# Editing a nanobody against a WXG100 protein

The surface this nanobody covers is mostly helical, with nonpolar side chains set among polar and charged ones and a short loop between the helices. It belongs to a WXG100 family type VII secretion target from Lachnospiraceae. All structures and outcomes here are computed, and none has been confirmed by experiment.

Target: MSSQTIELHFKEIMSLASRIKELKRKLSSLAGEEMMQIINSIQAGWNSECADILTGKEVKIVSMMLEEAEHLNSLAEEMEDQAKKMYQREIFNARLAFTRNY

Starting nanobody: EVQLQASGGGLVQPGGSLRLSCAASGITVSTYVMSWYRQAPGKQREVVATILPDGNTYYQDSVEGRFTISRDMAKNTVYLQMNSLKPEDTAVYFCNALRPGSRPQQYWGQGTQVTVSS

Numbering runs sequentially along each chain, without an antibody scheme, and residues are the binder's unless marked as the target's. Each trial edits the incumbent, the best design so far, and is judged against it.

## Trial 1

Q: Should N to Q at position 96 with Q to S at position 106, both in CDR3, be avoided?

A: No, predicted binding improves, making this the incumbent. N96 has no steady partner, whereas Q96 hydrogen-bonds to target N40, plausibly through its longer reach. Position 106 grazes target N40 and Q43 either way. Neither edit can be credited alone.

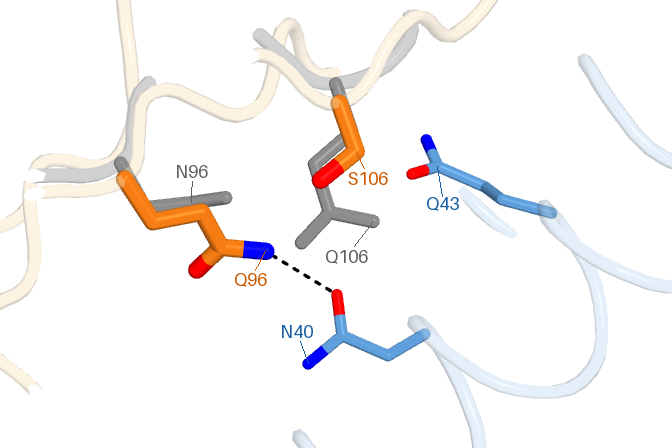
N to Q at position 96 and Q to S at position 106, with old side chains gray, new ones orange, and target N40 and Q43 blue. Throughout, dashed lines are the polar contacts of just the one model drawn; only those that persist from model to model count as bonds in the text.

## Trial 2

Q: Is the interaction likely to be reinforced by S to L at position 106?

A: No, it is predicted to weaken. Leucine meets target V59 where serine only skims target N40 and Q43, but the binder sits differently, so the new contact may come at the expense of overall fit.

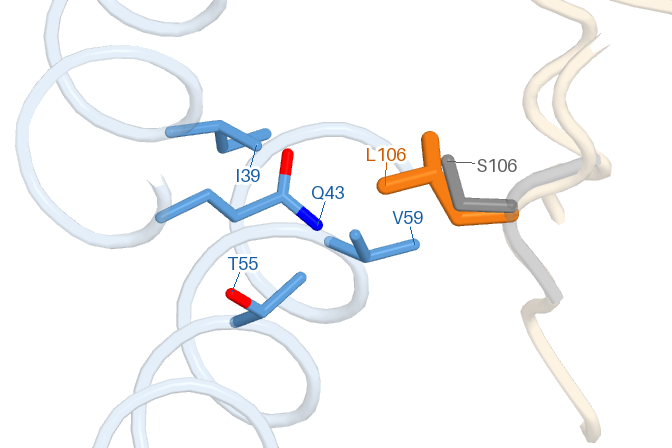
S to L at position 106 near target Q43 and V59, with the old binder overlaid on the new pose.

## Trial 3

Q: What happens with P to S at position 100 and S to D at position 106?

A: Predicted binding gets far weaker, and the binder cannot be placed reliably. Losing the rigid CDR3 proline that rests against target V59 could be responsible, as could the added charge.

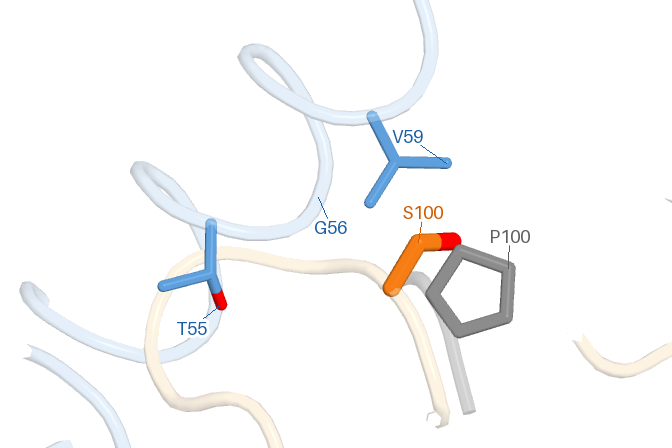
P to S at position 100, overlaid on the earlier pose near target V59.

## Trial 4

Q: Would you keep or drop Y to R at position 58 with S to T at position 106?

A: Drop it; predicted binding suffers badly. In CDR2, Y58 lies across target S28, S29, G32, E33 and L66, hydrogen-bonding to that glutamate. Arginine may replace the ring poorly, but the variant's placement is uncertain and the edits cannot be separated.

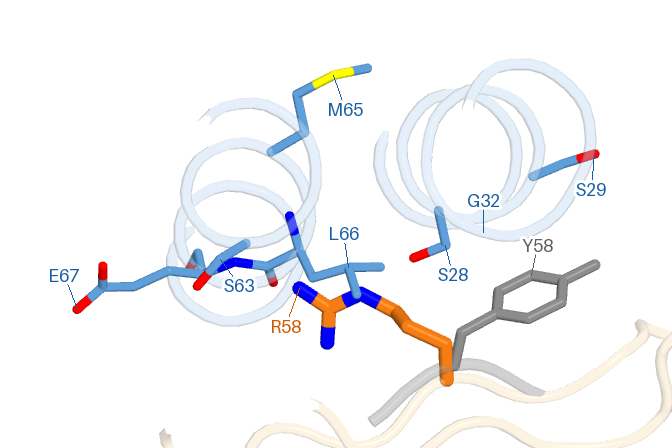
Y to R at position 58, overlaid on the earlier pose near target S28, G32 and L66.

## Trial 5

Q: Is Y to Q at position 58 a gain, a loss or neutral?

A: A large predicted loss, with no dependable pose. Glutamine can still form hydrogen bonds, which suggests that the missing ingredient is the broad ring covering target G32 and L66.

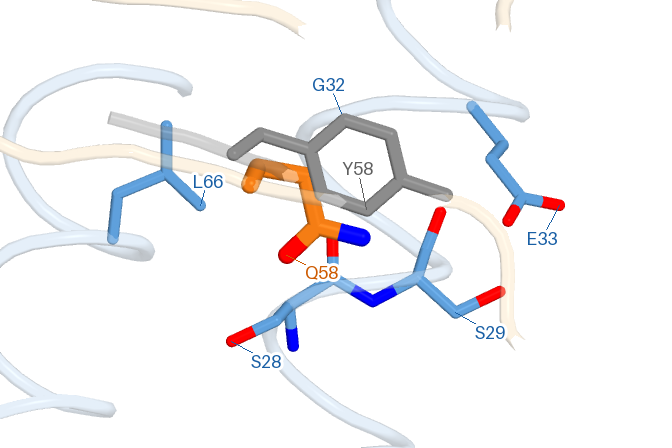
Y to Q at position 58, beside target G32, E33 and L66.

## Trial 6

Q: Should L to V at position 98, in CDR3, be avoided?

A: Yes, predicted binding drops. Leucine nestles against target I39 and Q43, while valine merely brushes target N40 and Q43. It is also nonpolar, but probably too short.

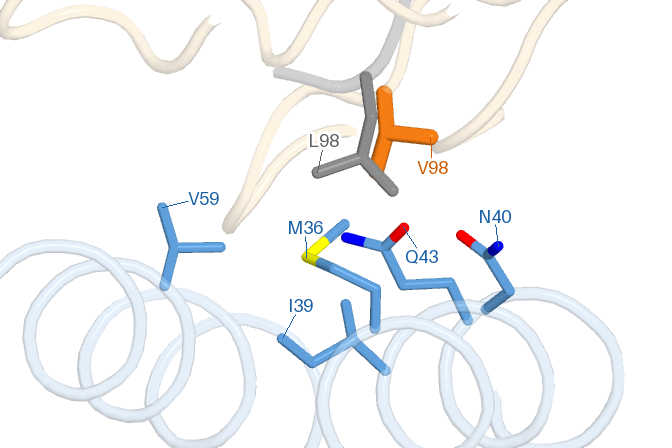
L to V at position 98, beside target I39, N40 and Q43.

## Trial 7

Q: Is Y to I at position 58 likely to reinforce the interaction?

A: No, it is predicted to undermine it severely, leaving the arrangement unresolved. A branched, hydrophobic side chain apparently cannot match a flat ring over target G32, where the absence of a side chain exposes the helix backbone.

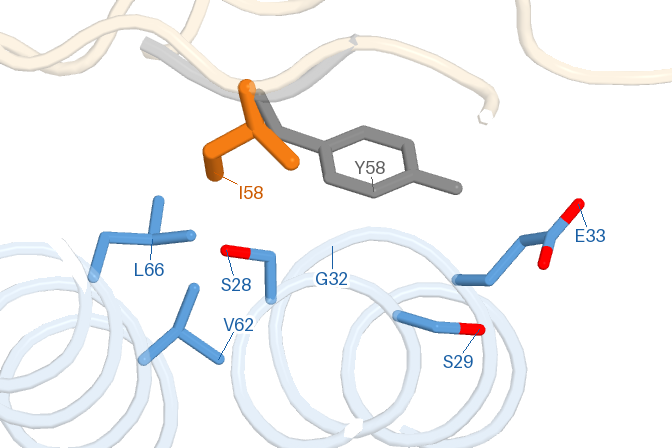
Y to I at position 58, overlaid on the earlier pose near target G32 and L66.

## Trial 8

Q: What happens if we go with L to M at position 52 and Y to F at position 58, both in CDR2?

A: Predicted binding improves, and both edits enter the incumbent. Methionine, like leucine, contacts target V62, S63 and L66. Phenylalanine still covers target S28, G32, E33 and L66, so tyrosine's hydrogen bond looks dispensable. Contact with target S29 lapses, as does that between binder V33 and target V59, leaving the gain unexplained.

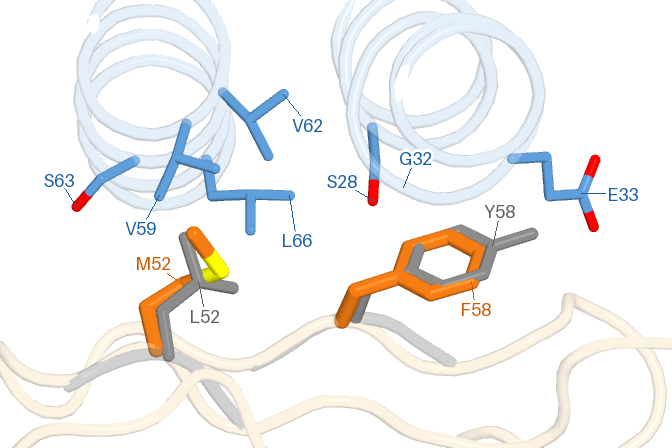
L to M at position 52 and Y to F at position 58, beside target G32, V62 and L66.

## Trial 9

Q: Would you keep or drop L to Y at position 98 with S to D at position 102?

A: Drop it; predicted binding falls steeply, with no trustworthy placement. In the incumbent, L98 sits loosely by target M36, I39, Q43 and V59, and binder S102 grazes target D52 and I53. Tyrosine may crowd its neighbours, or aspartate may repel target D52.

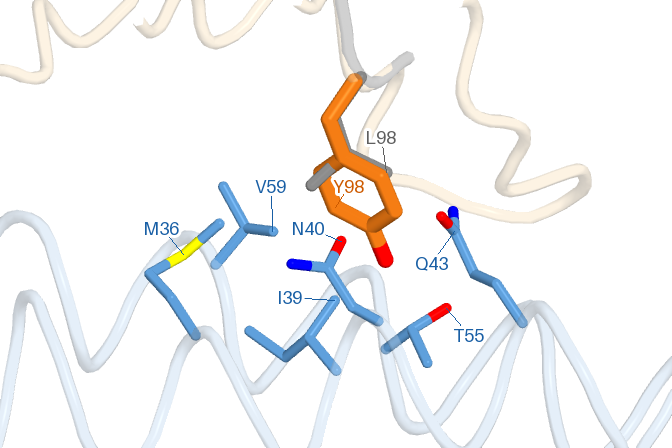
L to Y at position 98, overlaid on the earlier pose near target M36, I39 and Q43.

## Trial 10

Q: How would you label S to N at position 102: gain, loss or neutral?

A: Neutral in the prediction, so the incumbent stays. Asparagine gives up serine's faint contact with target D52 and I53, suggesting that this CDR3 contact contributes little.

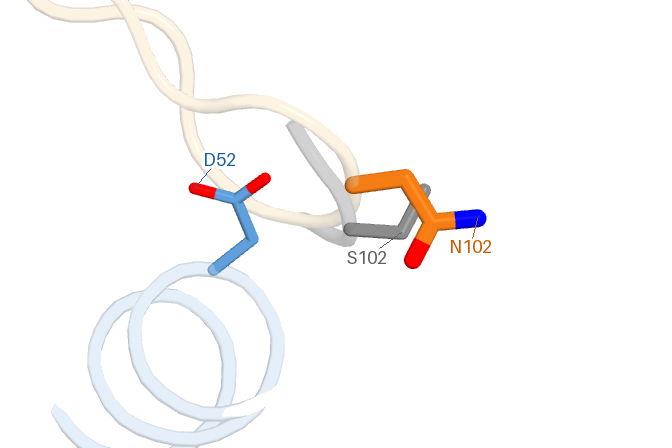
S to N at position 102, near target D52.

## Trial 11

Q: Should P to L at position 100 be avoided?

A: Yes, predicted binding drops sharply, and the pose becomes uncertain. Leucine could also offer target V59 a nonpolar surface, so proline's compact shape or its restraint on the loop probably matters.

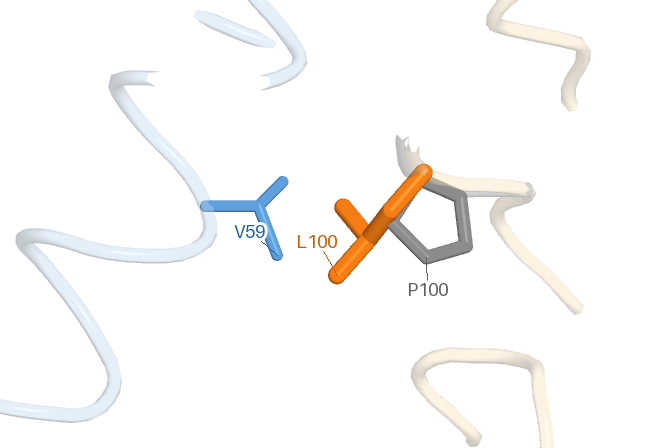
P to L at position 100, overlaid on the earlier pose near target V59.

## Trial 12

Q: Are M to F at position 52 and Q to N at position 96 likely to reinforce the interaction?

A: No, it is predicted to be far weaker, with no reliable arrangement. A rigid ring may not fit where methionine meets target V62, S63 and L66, and the shorter amide may miss the hydrogen bond to target N40. Either could be responsible.

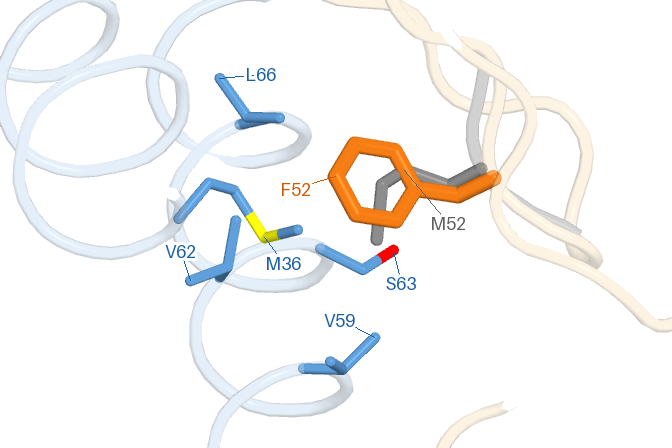
M to F at position 52, beside target V62, S63 and L66.

## Trial 13

Q: What happens with S to G at position 102 and R to F at position 103?

A: Predicted binding gets much weaker, and no convincing pose emerges. Both original residues touch target D52 only lightly, so contacts explain little. Losing a positive charge near that aspartate, or loosening CDR3, might matter.

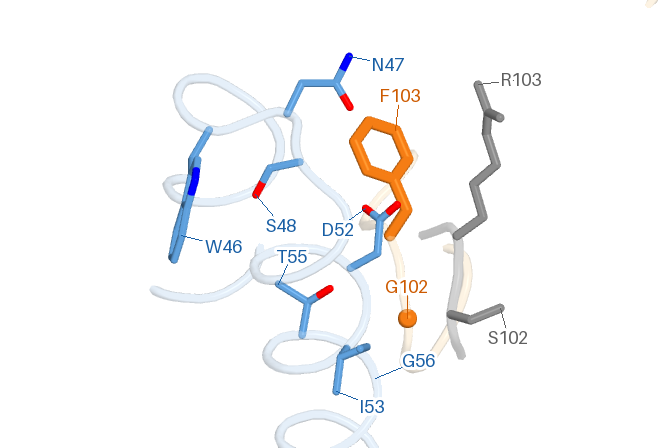
S to G at position 102 and R to F at position 103, overlaid on the earlier pose near target N47 and D52.

## Trial 14

Q: Would you keep or drop F to L at position 58?

A: Drop it; predicted binding suffers greatly, and placement is unsure. Leucine presumably lacks the flat face that phenylalanine spreads over target S28, G32, E33 and L66.

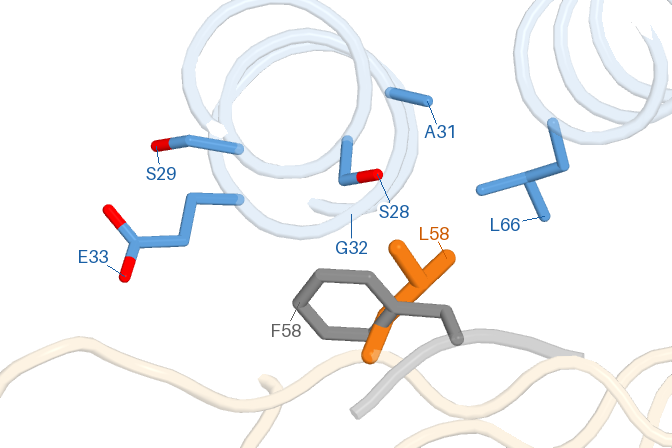
F to L at position 58, beside target S28, G32, E33 and L66.

## Trial 15

Q: Is N to S at position 56, in CDR2, a gain, a loss or neutral?

A: Neutral for predicted binding, and the incumbent stands. Serine keeps contact with target L66 but not E67, and binder D54 loses its hydrogen bond to target S63, apparently at little net cost.

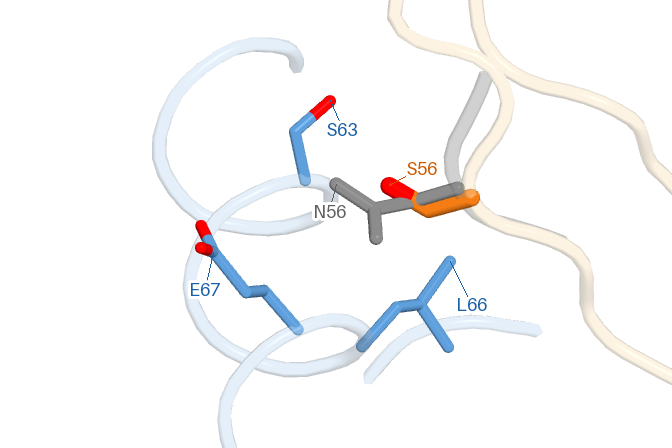
N to S at position 56, beside target S63, L66 and E67.

## Trial 16

Q: Should T to F at position 57, in CDR2, be avoided?

A: No, it boosts predicted binding and joins the incumbent. Threonine hardly reaches target L66, whereas phenylalanine leans on target E70, perhaps burying more surface. Binder V33 also regains target V59, while binder P104 leaves target T55.

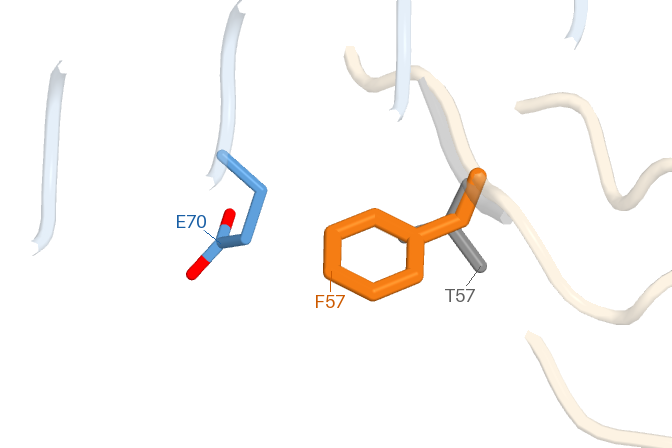
T to F at position 57, beside target E70.

## Trial 17

Q: Is Q to G at position 105, in CDR3, likely to reinforce the interaction?

A: Yes, it is predicted to, giving a new incumbent. Either residue only skims target Q43. Elsewhere, binder R103 gains contact with target S48 and a salt bridge to target D52, while binder P104 releases target Q43 and D52. Glycine's flexibility may let the loop resettle.

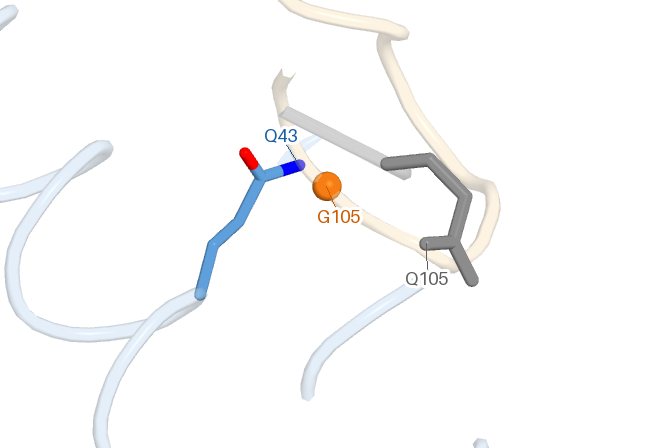
Q to G at position 105, near target Q43.

## Trial 18

Q: What happens with F to L at position 58 in this incumbent?

A: Predicted binding gets far weaker. Leucine keeps target G32 and L66 but trades target S28 and E33 for A31. Binder Q60 and D61 now meet target E33, the aspartate adding a backbone hydrogen bond but bringing like charges together. Binder V33 and M52 lose target V59, and binder D54 its bond to target S63. The ring seems to help seat the wider interface.

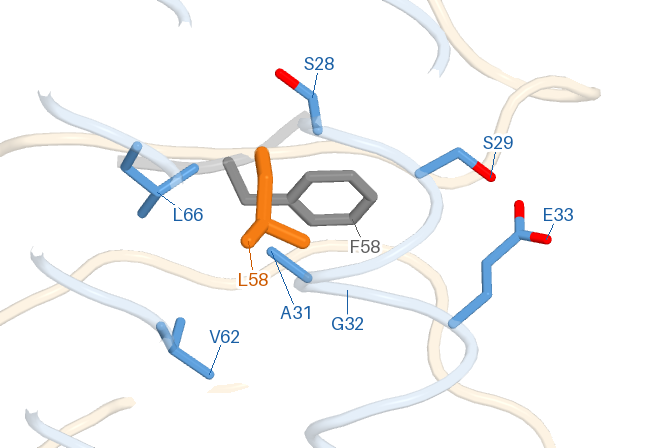
F to L at position 58, beside target A31, G32, E33 and L66.

## What this target wants

The best design comes from trial 17 and carries M52, F57, F58, Q96, G105 and S106. It is predicted to bind far better than the start, with moderate confidence in the modelled interface.

Final nanobody: EVQLQASGGGLVQPGGSLRLSCAASGITVSTYVMSWYRQAPGKQREVVATIMPDGNFFYQDSVEGRFTISRDMAKNTVYLQMNSLKPEDTAVYFCQALRPGSRPGSYWGQGTQVTVSS

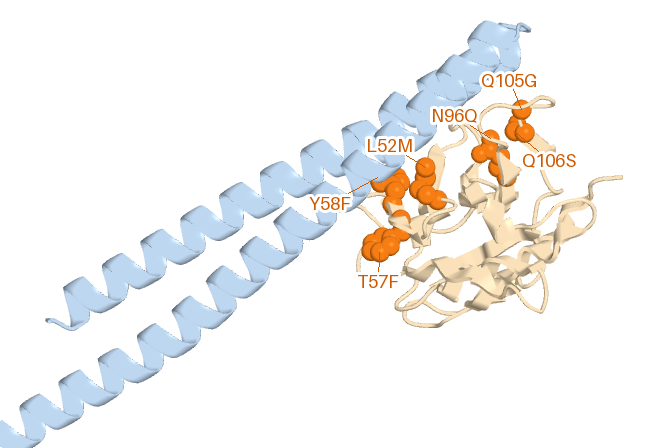
The final complex, with the target pale blue, the binder pale orange, and side chains that differ from the start as orange spheres.

The predictions most clearly favor an aromatic ring at position 58, over target G32 and L66. They also favor proline at 100 against target V59, leucine at 98 against target I39 and Q43, phenylalanine at 57 beside target E70, and glycine at 105, which may help binder R103 pair with target D52. Flexible, nonpolar M52 and hydrogen-bonding Q96 appear to suit the surface, though they, like R103, are tested only in paired edits.

Positions 56 and 102 tolerate the swaps between serine and asparagine. The predictions argue against removing the ring at 58, replacing proline at 100, shortening the side chain at 98, or placing leucine at 106.